User: A phenylalanine set in a glutamate-rich helix marks this site on a YolD-like family protein from Paenibacillus.

The target: MAAVPKPSKSKQTENIRPKLDEFTQEEIAEKLREAQESHKPIFISAWRREPFKGEVIELDGQTQRIHIRRGYDDTVKIPFKDILKVDDPGE

The starting nanobody: EVQLVESGGGLVQPGGSLTLSCAASGFTISGLNMAWYRQAPGKKRELVAFISIGGSAKYMDSVKGRFTISRDNAKNSVYLQMNSLRAEDTAVYYCAALPSDPIFRSWGQGTLVTVSS

Folding the sequences together gives this model.
């Protein structure tokens, strides 16, 4: 007897950090490195956060966190593993 | 002392093929994921192909089916076979060693691939 599809499994993954494959993680890392070098803002999607725009000011390898300035005196520190997508902020 | 040296770039016609090579010295690649990146003039550097420690390969969408990454740990080398080349593939191609820390990378000097009729 075949197992029933498990829609509740998808609900459980909403509370669990999505696991990205290594290629996708490497793409994210490169976009972050390039954004830091260029000083251009990026649009960030991260687990359990609303997507937001900011400038990468530090890639902290000791803590595995990305420091992103969103405005004057407004800097967030996000674990690299929480970052799901990095986009250009548009025109 | 740590070096990655890319070679095999050149001028090729659309539809042609090239094999890029990357020789590592000063460290061994067997314990590292490896990758090829490319950067065209005026464009952002992009990840082209990835090969895991165990030899599992992955590719950006636009090169799937045309490019093949491989590794030869005994020769401490990584390769990129590029087939069915297009003008859009014109770029400097860089070999990279990928330590477990995803924030830091080691890069080669690059090899230029020009696809033009």
């Amino acid at each position: 007897m075949a197992a029933v599809p498990k829609p509740s499994k998808s609900k459980q993954t909403e509370n669990i950090r999505p696991k990205l494959d290594e290629f996708t993680q490497e793409e994210i890392a490169e976009k972050l490195r390039e954004a830091q070098e260029s000083h251009k803002p990026i649009f960030i999607s991260a687990w359990r956060r609303e997507p937001f725009k900011g400038e990468v000011i530090e890639l902290d390898g000791q803590t595995q966190r990305i420091h992103i300035r969103r405005g004057y005196d407004d800097t967030v520190k996000i674990p690299f593993k929480d970052i799901l997508k990095v986009d250009d902020p548009g025109e | 002392e740590v070096q990655l040296v890319e070679s095999g770039g050149g001028l090729v016609q659309p539809g042609g093929s090239l094999t890029l090579s990357c020789a590592a010295s000063g460290f061994t690649i067997s314990g590292l994921n490896m990758a090829w990146y490319r950067q065209a003039p005026g464009k952002k550097r992009e990840l082209v192909a990835f090969i895991s420690i165990g030899g599992s390969a992955k590719y950006m969408d636009s090169v799937k089916g045309r490019f093949t990454i491989s590794r030869d740990n005994a020769k401490n080398s990584v390769y990129l076979q590029m087939n069915s080349l297009r003008a859009e593939d014109t770029a400097v191609y860089y070999c990279a060693a990928l330590p477990s820390d995803p924030i830091f990378r080691s890069w080669g000097q690059g090899t230029l691939v020009t696809v033009s009729s």

How do they meet?

Advisor: The nanobody's framework, CDR1 and CDR2 face the helix carrying target Phe23, while CDR3 reaches a hydrophobic patch around target Leu59 and Phe80. All structures and binding effects here are computed, not measured. Numbering runs sequentially along each chain, and residues belong to the nanobody unless identified as the target's.

User: Leu98 and Arg105 touch target Glu26, the arginine forming a salt bridge while lying against target Arg33. True or false: p.Leu98Gln with p.Arg105Trp weakens binding.

Advisor: True, it is predicted to bind less well than the start. No reliable pose emerges, though losing the charge pair may contribute.

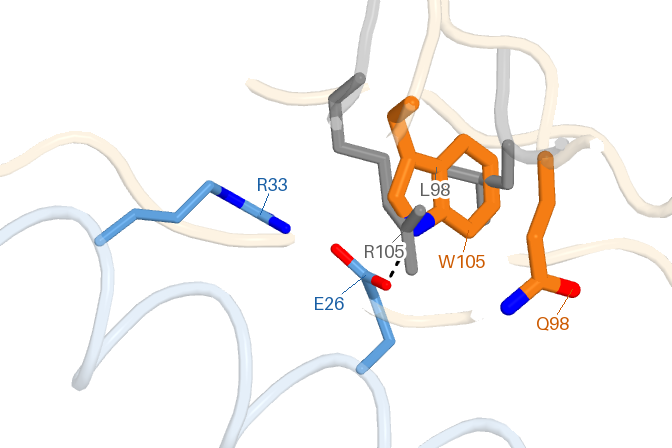
Mutations p.Leu98Gln and p.Arg105Trp by target Glu26 and Arg33, with old side chains gray, new ones orange and target residues blue. Only one of the repeated predictions is pictured each time, with dashes for its possible hydrogen bonds; the text follows the consensus of the predictions, so the two can differ.

User: Leu32 has no steady contact, while Pro102 touches target Phe80 and makes a backbone hydrogen bond with target Arg33. Your verdict on p.Leu32Tyr with p.Pro102Val: tighter, looser or the same?

Advisor: Looser, as modelled. The candidate's placement is uncertain, so contacts cannot explain why.

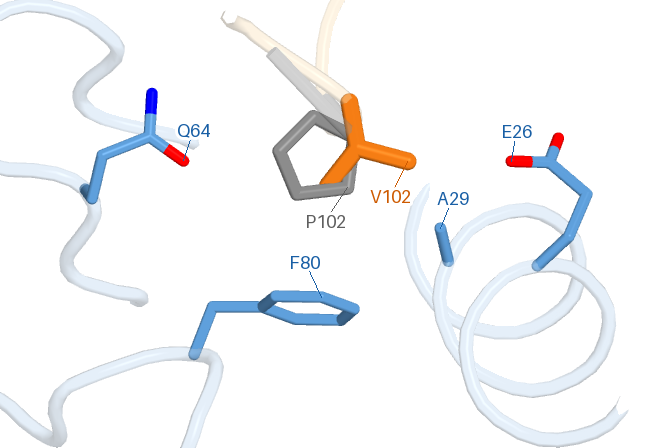
Mutation p.Pro102Val by target Gln64 and Phe80.

User: Phe50 rests on target Glu22 and Phe23, and Tyr59 grazes the latter. How would p.Phe50Tyr with p.Tyr59Phe fare?

Advisor: Likely worse than the start, with no dependable predicted pose. A hydroxyl at 50 may be awkward to bury.

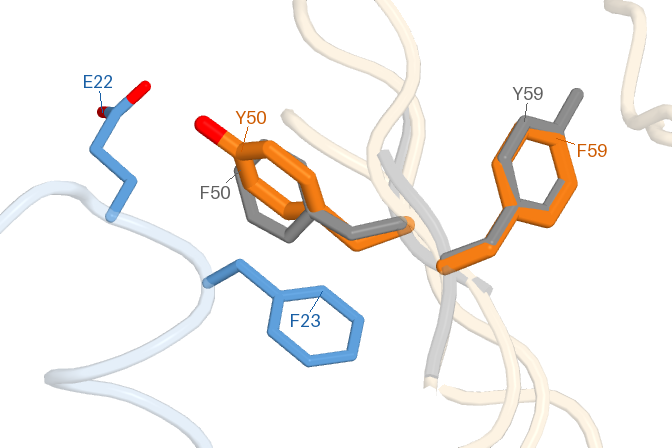
Mutations p.Phe50Tyr and p.Tyr59Phe, overlaid on the earlier pose, by target Glu22 and Phe23.

User: Asn33 hydrogen-bonds to target Glu22, and Leu98 leans on target Glu26. Is binding worse or better with p.Asn33Tyr and p.Leu98Asn?

Advisor: Worse, by prediction. The new contacts are unresolved, but bulky tyrosine may be unable to reproduce the small amide's bond.

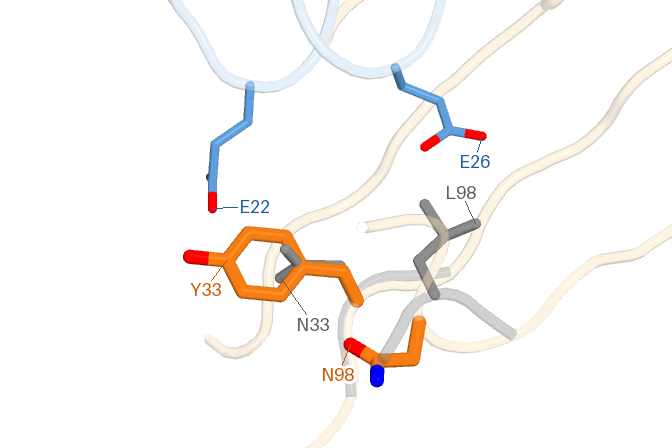
Mutations p.Asn33Tyr and p.Leu98Asn, overlaid on the earlier pose, by target Glu22 and Glu26.

User: Phe50 covers target Glu22 and Phe23, and Phe104 meets target Gly61. Might p.Phe50Asp with p.Phe104Leu bind more poorly?

Advisor: Yes, poorer binding is expected, without a clear pose. Aspartate plausibly sacrifices aromatic packing and repels the acidic helix.

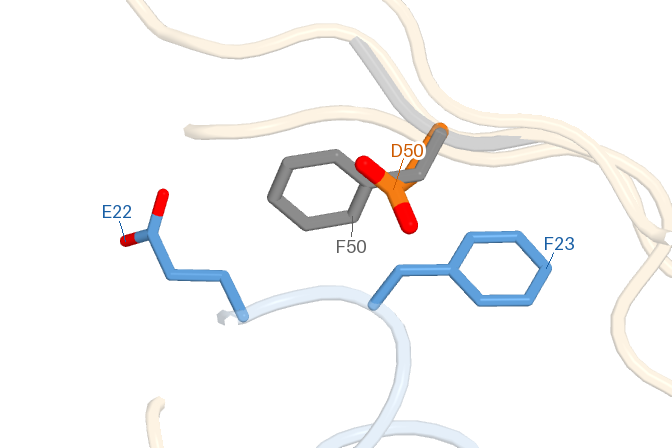
Mutation p.Phe50Asp, overlaid on the earlier pose, by target Glu22 and Phe23.

User: Ser52 brushes target Glu22, and Arg105 pairs with target Glu26. True or false: p.Ser52Arg with p.Arg105Glu falls short of the start.

Advisor: True, computed binding is weaker. The geometry is unsettled, but glutamate at 105 could turn attraction into repulsion.

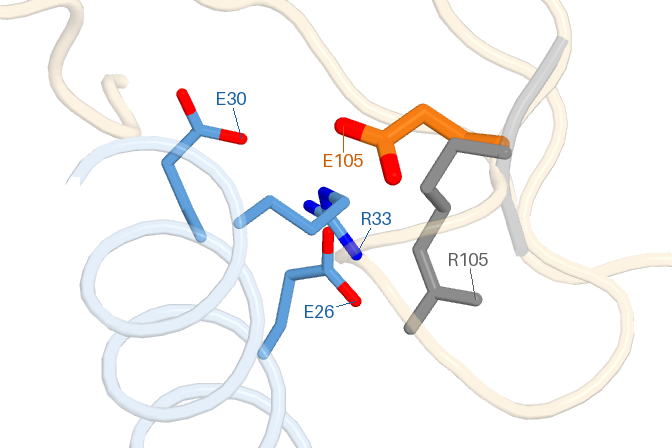
Mutation p.Arg105Glu, overlaid on the earlier pose, by target Glu26, Glu30 and Arg33.

User: Lys58 forms a salt bridge with target Asp21 and touches target Phe23, while Phe104 sits on target Gly61. Is p.Lys58Gln with p.Phe104Lys tighter, looser or the same?

Advisor: Tighter in the prediction, making this the current lead. Gln58 lies against target Asp21 and Phe23, and Lys104 has no stable partner. These contacts do not readily explain the gain.

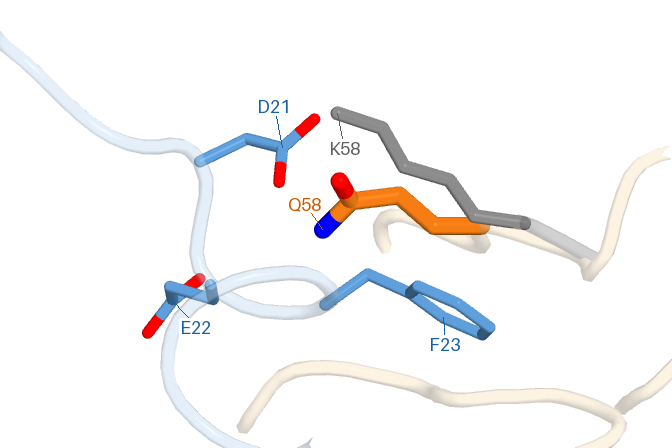
Mutation p.Lys58Gln by target Asp21 and Phe23.

User: Tyr59 skims target Phe23, and Arg105 bridges to target Glu26 beside target Arg33. Were the binder to carry p.Tyr59Phe and p.Arg105Asp, how would it fare?

Advisor: Likely far worse than the current lead, with no trustworthy modelled pose. An acid facing target Glu26 is again a suspect.

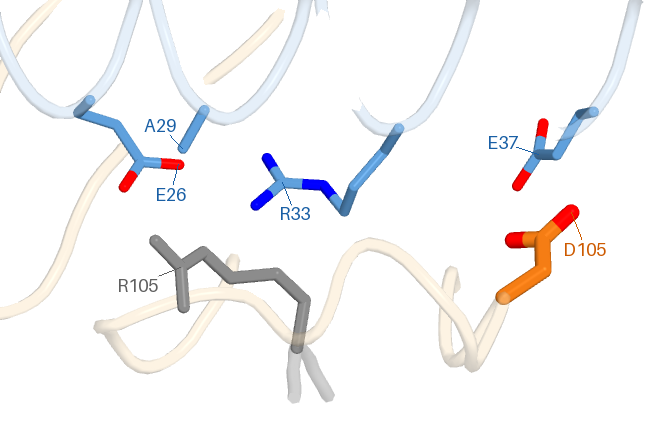
Mutation p.Arg105Asp, overlaid on the earlier pose, by target Glu26 and Arg33.

User: Gln58 contacts target Asp21 and Phe23, and Pro102 engages target Arg33 and Phe80. Do p.Gln58Lys and p.Pro102Gly together make binding worse or better?

Advisor: Worse, as computed. Lys58 touches target Phe23 without regaining its salt bridge, and Gly102 holds no steady contact. Glycine probably removes packing and loosens the loop.

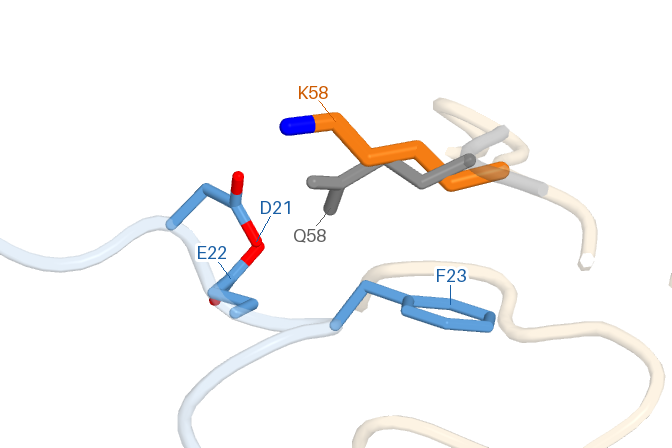
Mutation p.Gln58Lys by target Asp21 and Phe23.

User: Asn33 bonds to target Glu22, and Arg105 to target Glu26. Might p.Asn33Thr with p.Arg105Gln bind more poorly?

Advisor: Yes, far poorer binding is expected. The candidate cannot be placed reliably, perhaps because both polar links are disturbed at once.

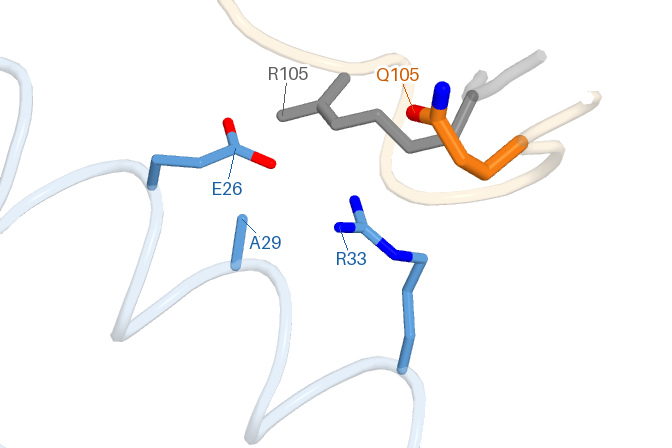
Mutation p.Arg105Gln by target Glu26 and Arg33.

User: Leu98 touches target Glu26, and Ile103 touches target Leu59 and Asp60. True or false: p.Leu98Phe with p.Ile103Phe binds less well than the current lead.

Advisor: False, predicted binding is about the same, and the pair is not kept. Phe98 still meets target Glu26, while Phe103 adds target Gly61, Gln64, Arg65, Ile66 and Phe80. Pro102 gains contact with target Gln64 but loses its backbone bond to target Arg33, possibly offsetting the extra packing.

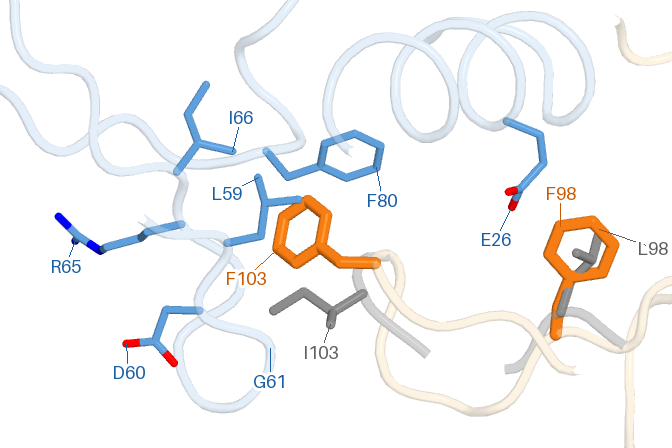
Mutations p.Leu98Phe and p.Ile103Phe by target Glu26, Leu59, Ile66 and Phe80.

User: Phe50 lies on target Glu22 and Phe23, with Ser52 just reaching the former. What is the verdict on p.Phe50Arg with p.Ser52His?

Advisor: Far looser by prediction, with no convincing pose. Even a complementary charge may be no substitute for the ring at 50.

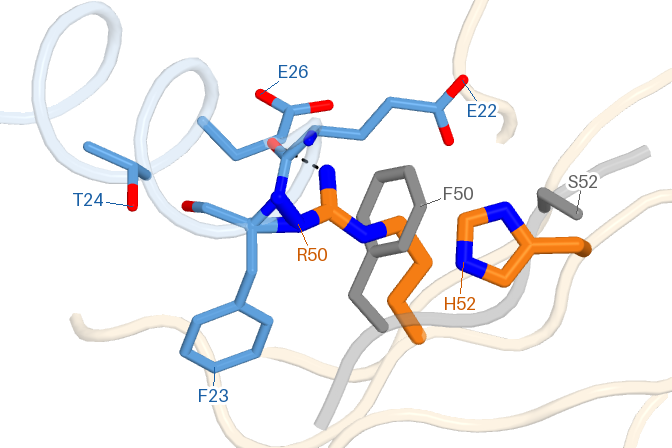
Mutations p.Phe50Arg and p.Ser52His by target Glu22 and Phe23.

User: Pro102 meets target Arg33 and Phe80, and Arg105 pairs with target Glu26 near target Arg33. How would p.Pro102Trp with p.Arg105Asn fare?

Advisor: Better, the prediction suggests, so it becomes the current lead. Trp102 keeps the backbone bond and spreads over target Leu59, Gln64, Ile66 and Phe80, while Asn105 hydrogen-bonds to target Glu26. Phe50 also reaches that glutamate, though Asn33 loses its bond to target Glu22. Greater hydrophobic burial and less repulsion from target Arg33 may both help.

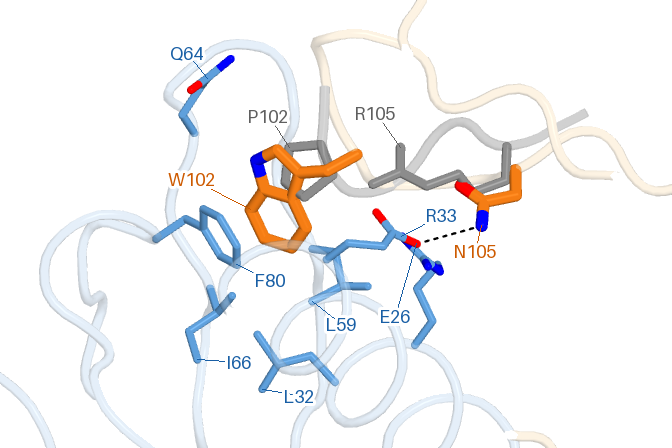
Mutations p.Pro102Trp and p.Arg105Asn by target Glu26, Arg33, Leu59 and Phe80.

User: Gln58 rests on target Asp21 and Phe23, and Trp102 covers the hydrophobic patch. Is binding worse or better with p.Gln58Lys and p.Trp102Val?

Advisor: Far worse, as modelled. No pose is well supported, but valine presumably cannot fill the space the indole leaves.

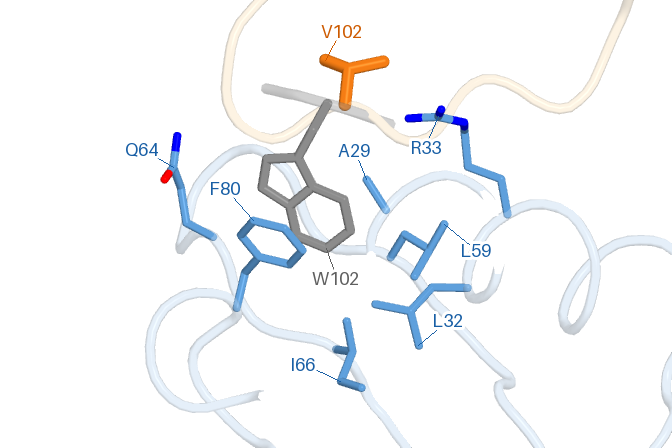
Mutation p.Trp102Val, overlaid on the earlier pose, by target Leu59, Ile66 and Phe80.

User: Phe50 now spans target Glu22, Phe23 and Glu26, and Ser52 grazes the first. Might p.Phe50Lys with p.Ser52Leu weaken binding?

Advisor: Yes, much weaker binding is expected. The arrangement is uncertain, and lost aromatic packing is again a plausible cause.

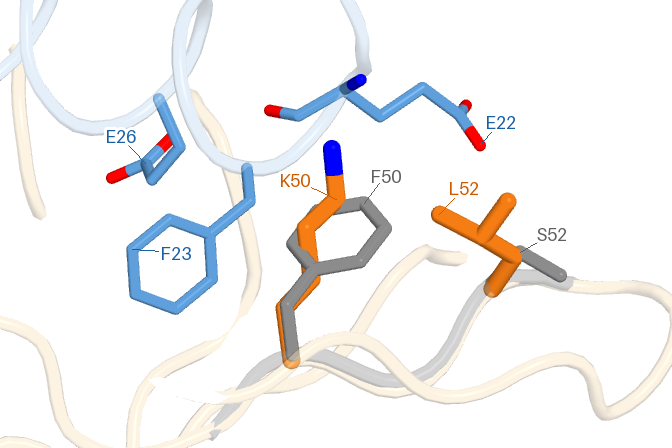
Mutations p.Phe50Lys and p.Ser52Leu, overlaid on the earlier pose, by target Glu22, Phe23 and Glu26.

User: Asn33 now only brushes target Glu22, while Ile103 contacts target Leu59, Asp60 and Gly61. True or false: p.Asn33Val with p.Ile103Leu binds less well.

Advisor: True, and the predicted loss is large. Without a credible pose, the cost of such modest changes goes unexplained.

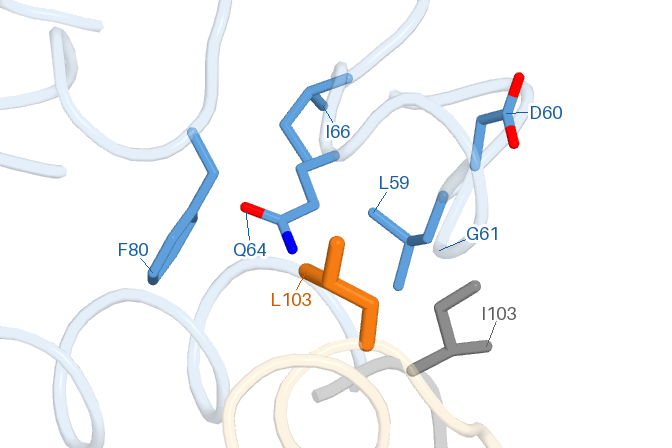
Mutation p.Ile103Leu by target Leu59, Asp60 and Gly61.

User: Ile103 sits on that same stretch, and Asn105 bonds to target Glu26. Tighter, looser or the same with p.Ile103Phe and p.Asn105Arg?

Advisor: Tighter, as computed, so this becomes the current lead. Phe103 contacts target Leu59, Asp60, Gln64, Arg65, Ile66 and Phe80, and Arg105 restores the salt bridge despite nearby target Arg33. Asn33 and Asp101 gain hydrogen bonds to target Glu22 and Gln64, respectively, although Phe50 and Trp102 each shed some packing. Broader coverage and charge pairing may share the credit.

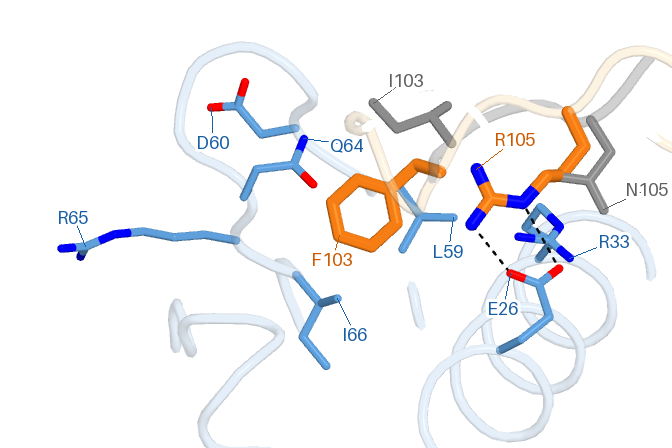
Mutations p.Ile103Phe and p.Asn105Arg by target Glu26, Arg33, Leu59 and Ile66.

User: Trp102 now lies against target Gln25, Glu26, Ala29 and Phe80, with Phe103 on the hydrophobic patch. How would p.Trp102Val with p.Phe103Leu fare?

Advisor: Likely far worse, by prediction. Val102 retains only target Phe80 and the backbone bond to target Arg33, while Leu103 loses target Asp60 and Arg65. The smaller side chains seem to underfill the site.

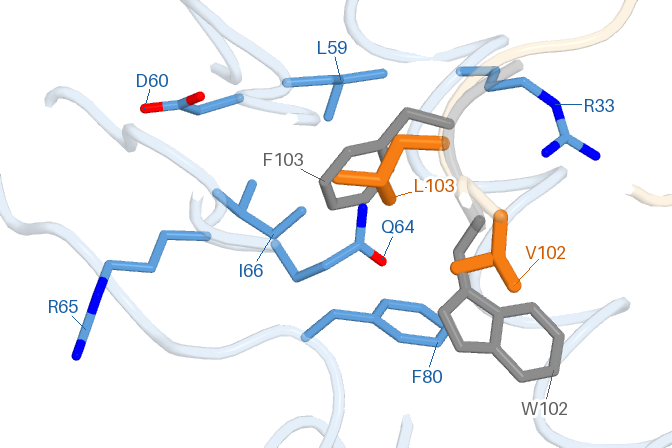
Mutations p.Trp102Val and p.Phe103Leu by target Arg33, Leu59 and Phe80.

User: Which candidate ranks highest overall?

Advisor: The one carrying p.Lys58Gln, p.Pro102Trp, p.Ile103Phe and p.Phe104Lys. It is predicted to bind far better than the start, with moderate confidence in its interface.

Its sequence: EVQLVESGGGLVQPGGSLTLSCAASGFTISGLNMAWYRQAPGKKRELVAFISIGGSAQYMDSVKGRFTISRDNAKNSVYLQMNSLRAEDTAVYYCAALPSDWFKRSWGQGTLVTVSS

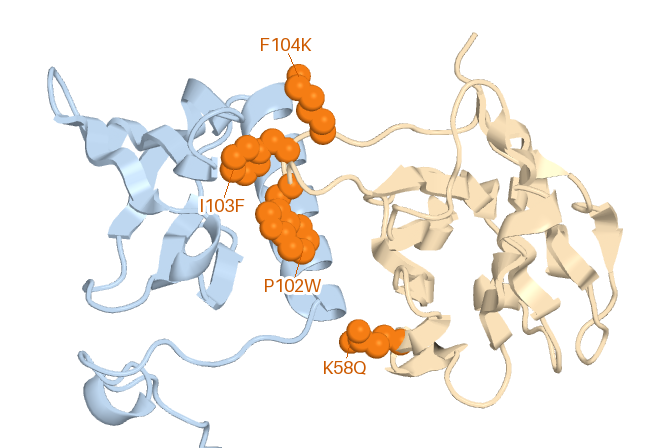
The final complex, with the target pale blue, the nanobody pale orange and side chains differing from the start as orange spheres.

User: What does this target want from a binder?

Advisor: The predictions favor large aromatics, Trp102 and Phe103, around target Phe80, and Phe50 against target Phe23. Along the acidic stretch they favor amides at 33 and 58, plus a partner for target Glu26 at 105: arginine, or asparagine alongside Trp102. Framework Tyr37, Lys44, Arg45 and Leu47 supply further hydrogen bonds, salt bridges and packing, but are never varied.

Because the mutations come in pairs, individual effects remain inferences. With that caution, the predictions argue against replacing Phe50, placing an acid at 105, or putting valine or glycine at 102.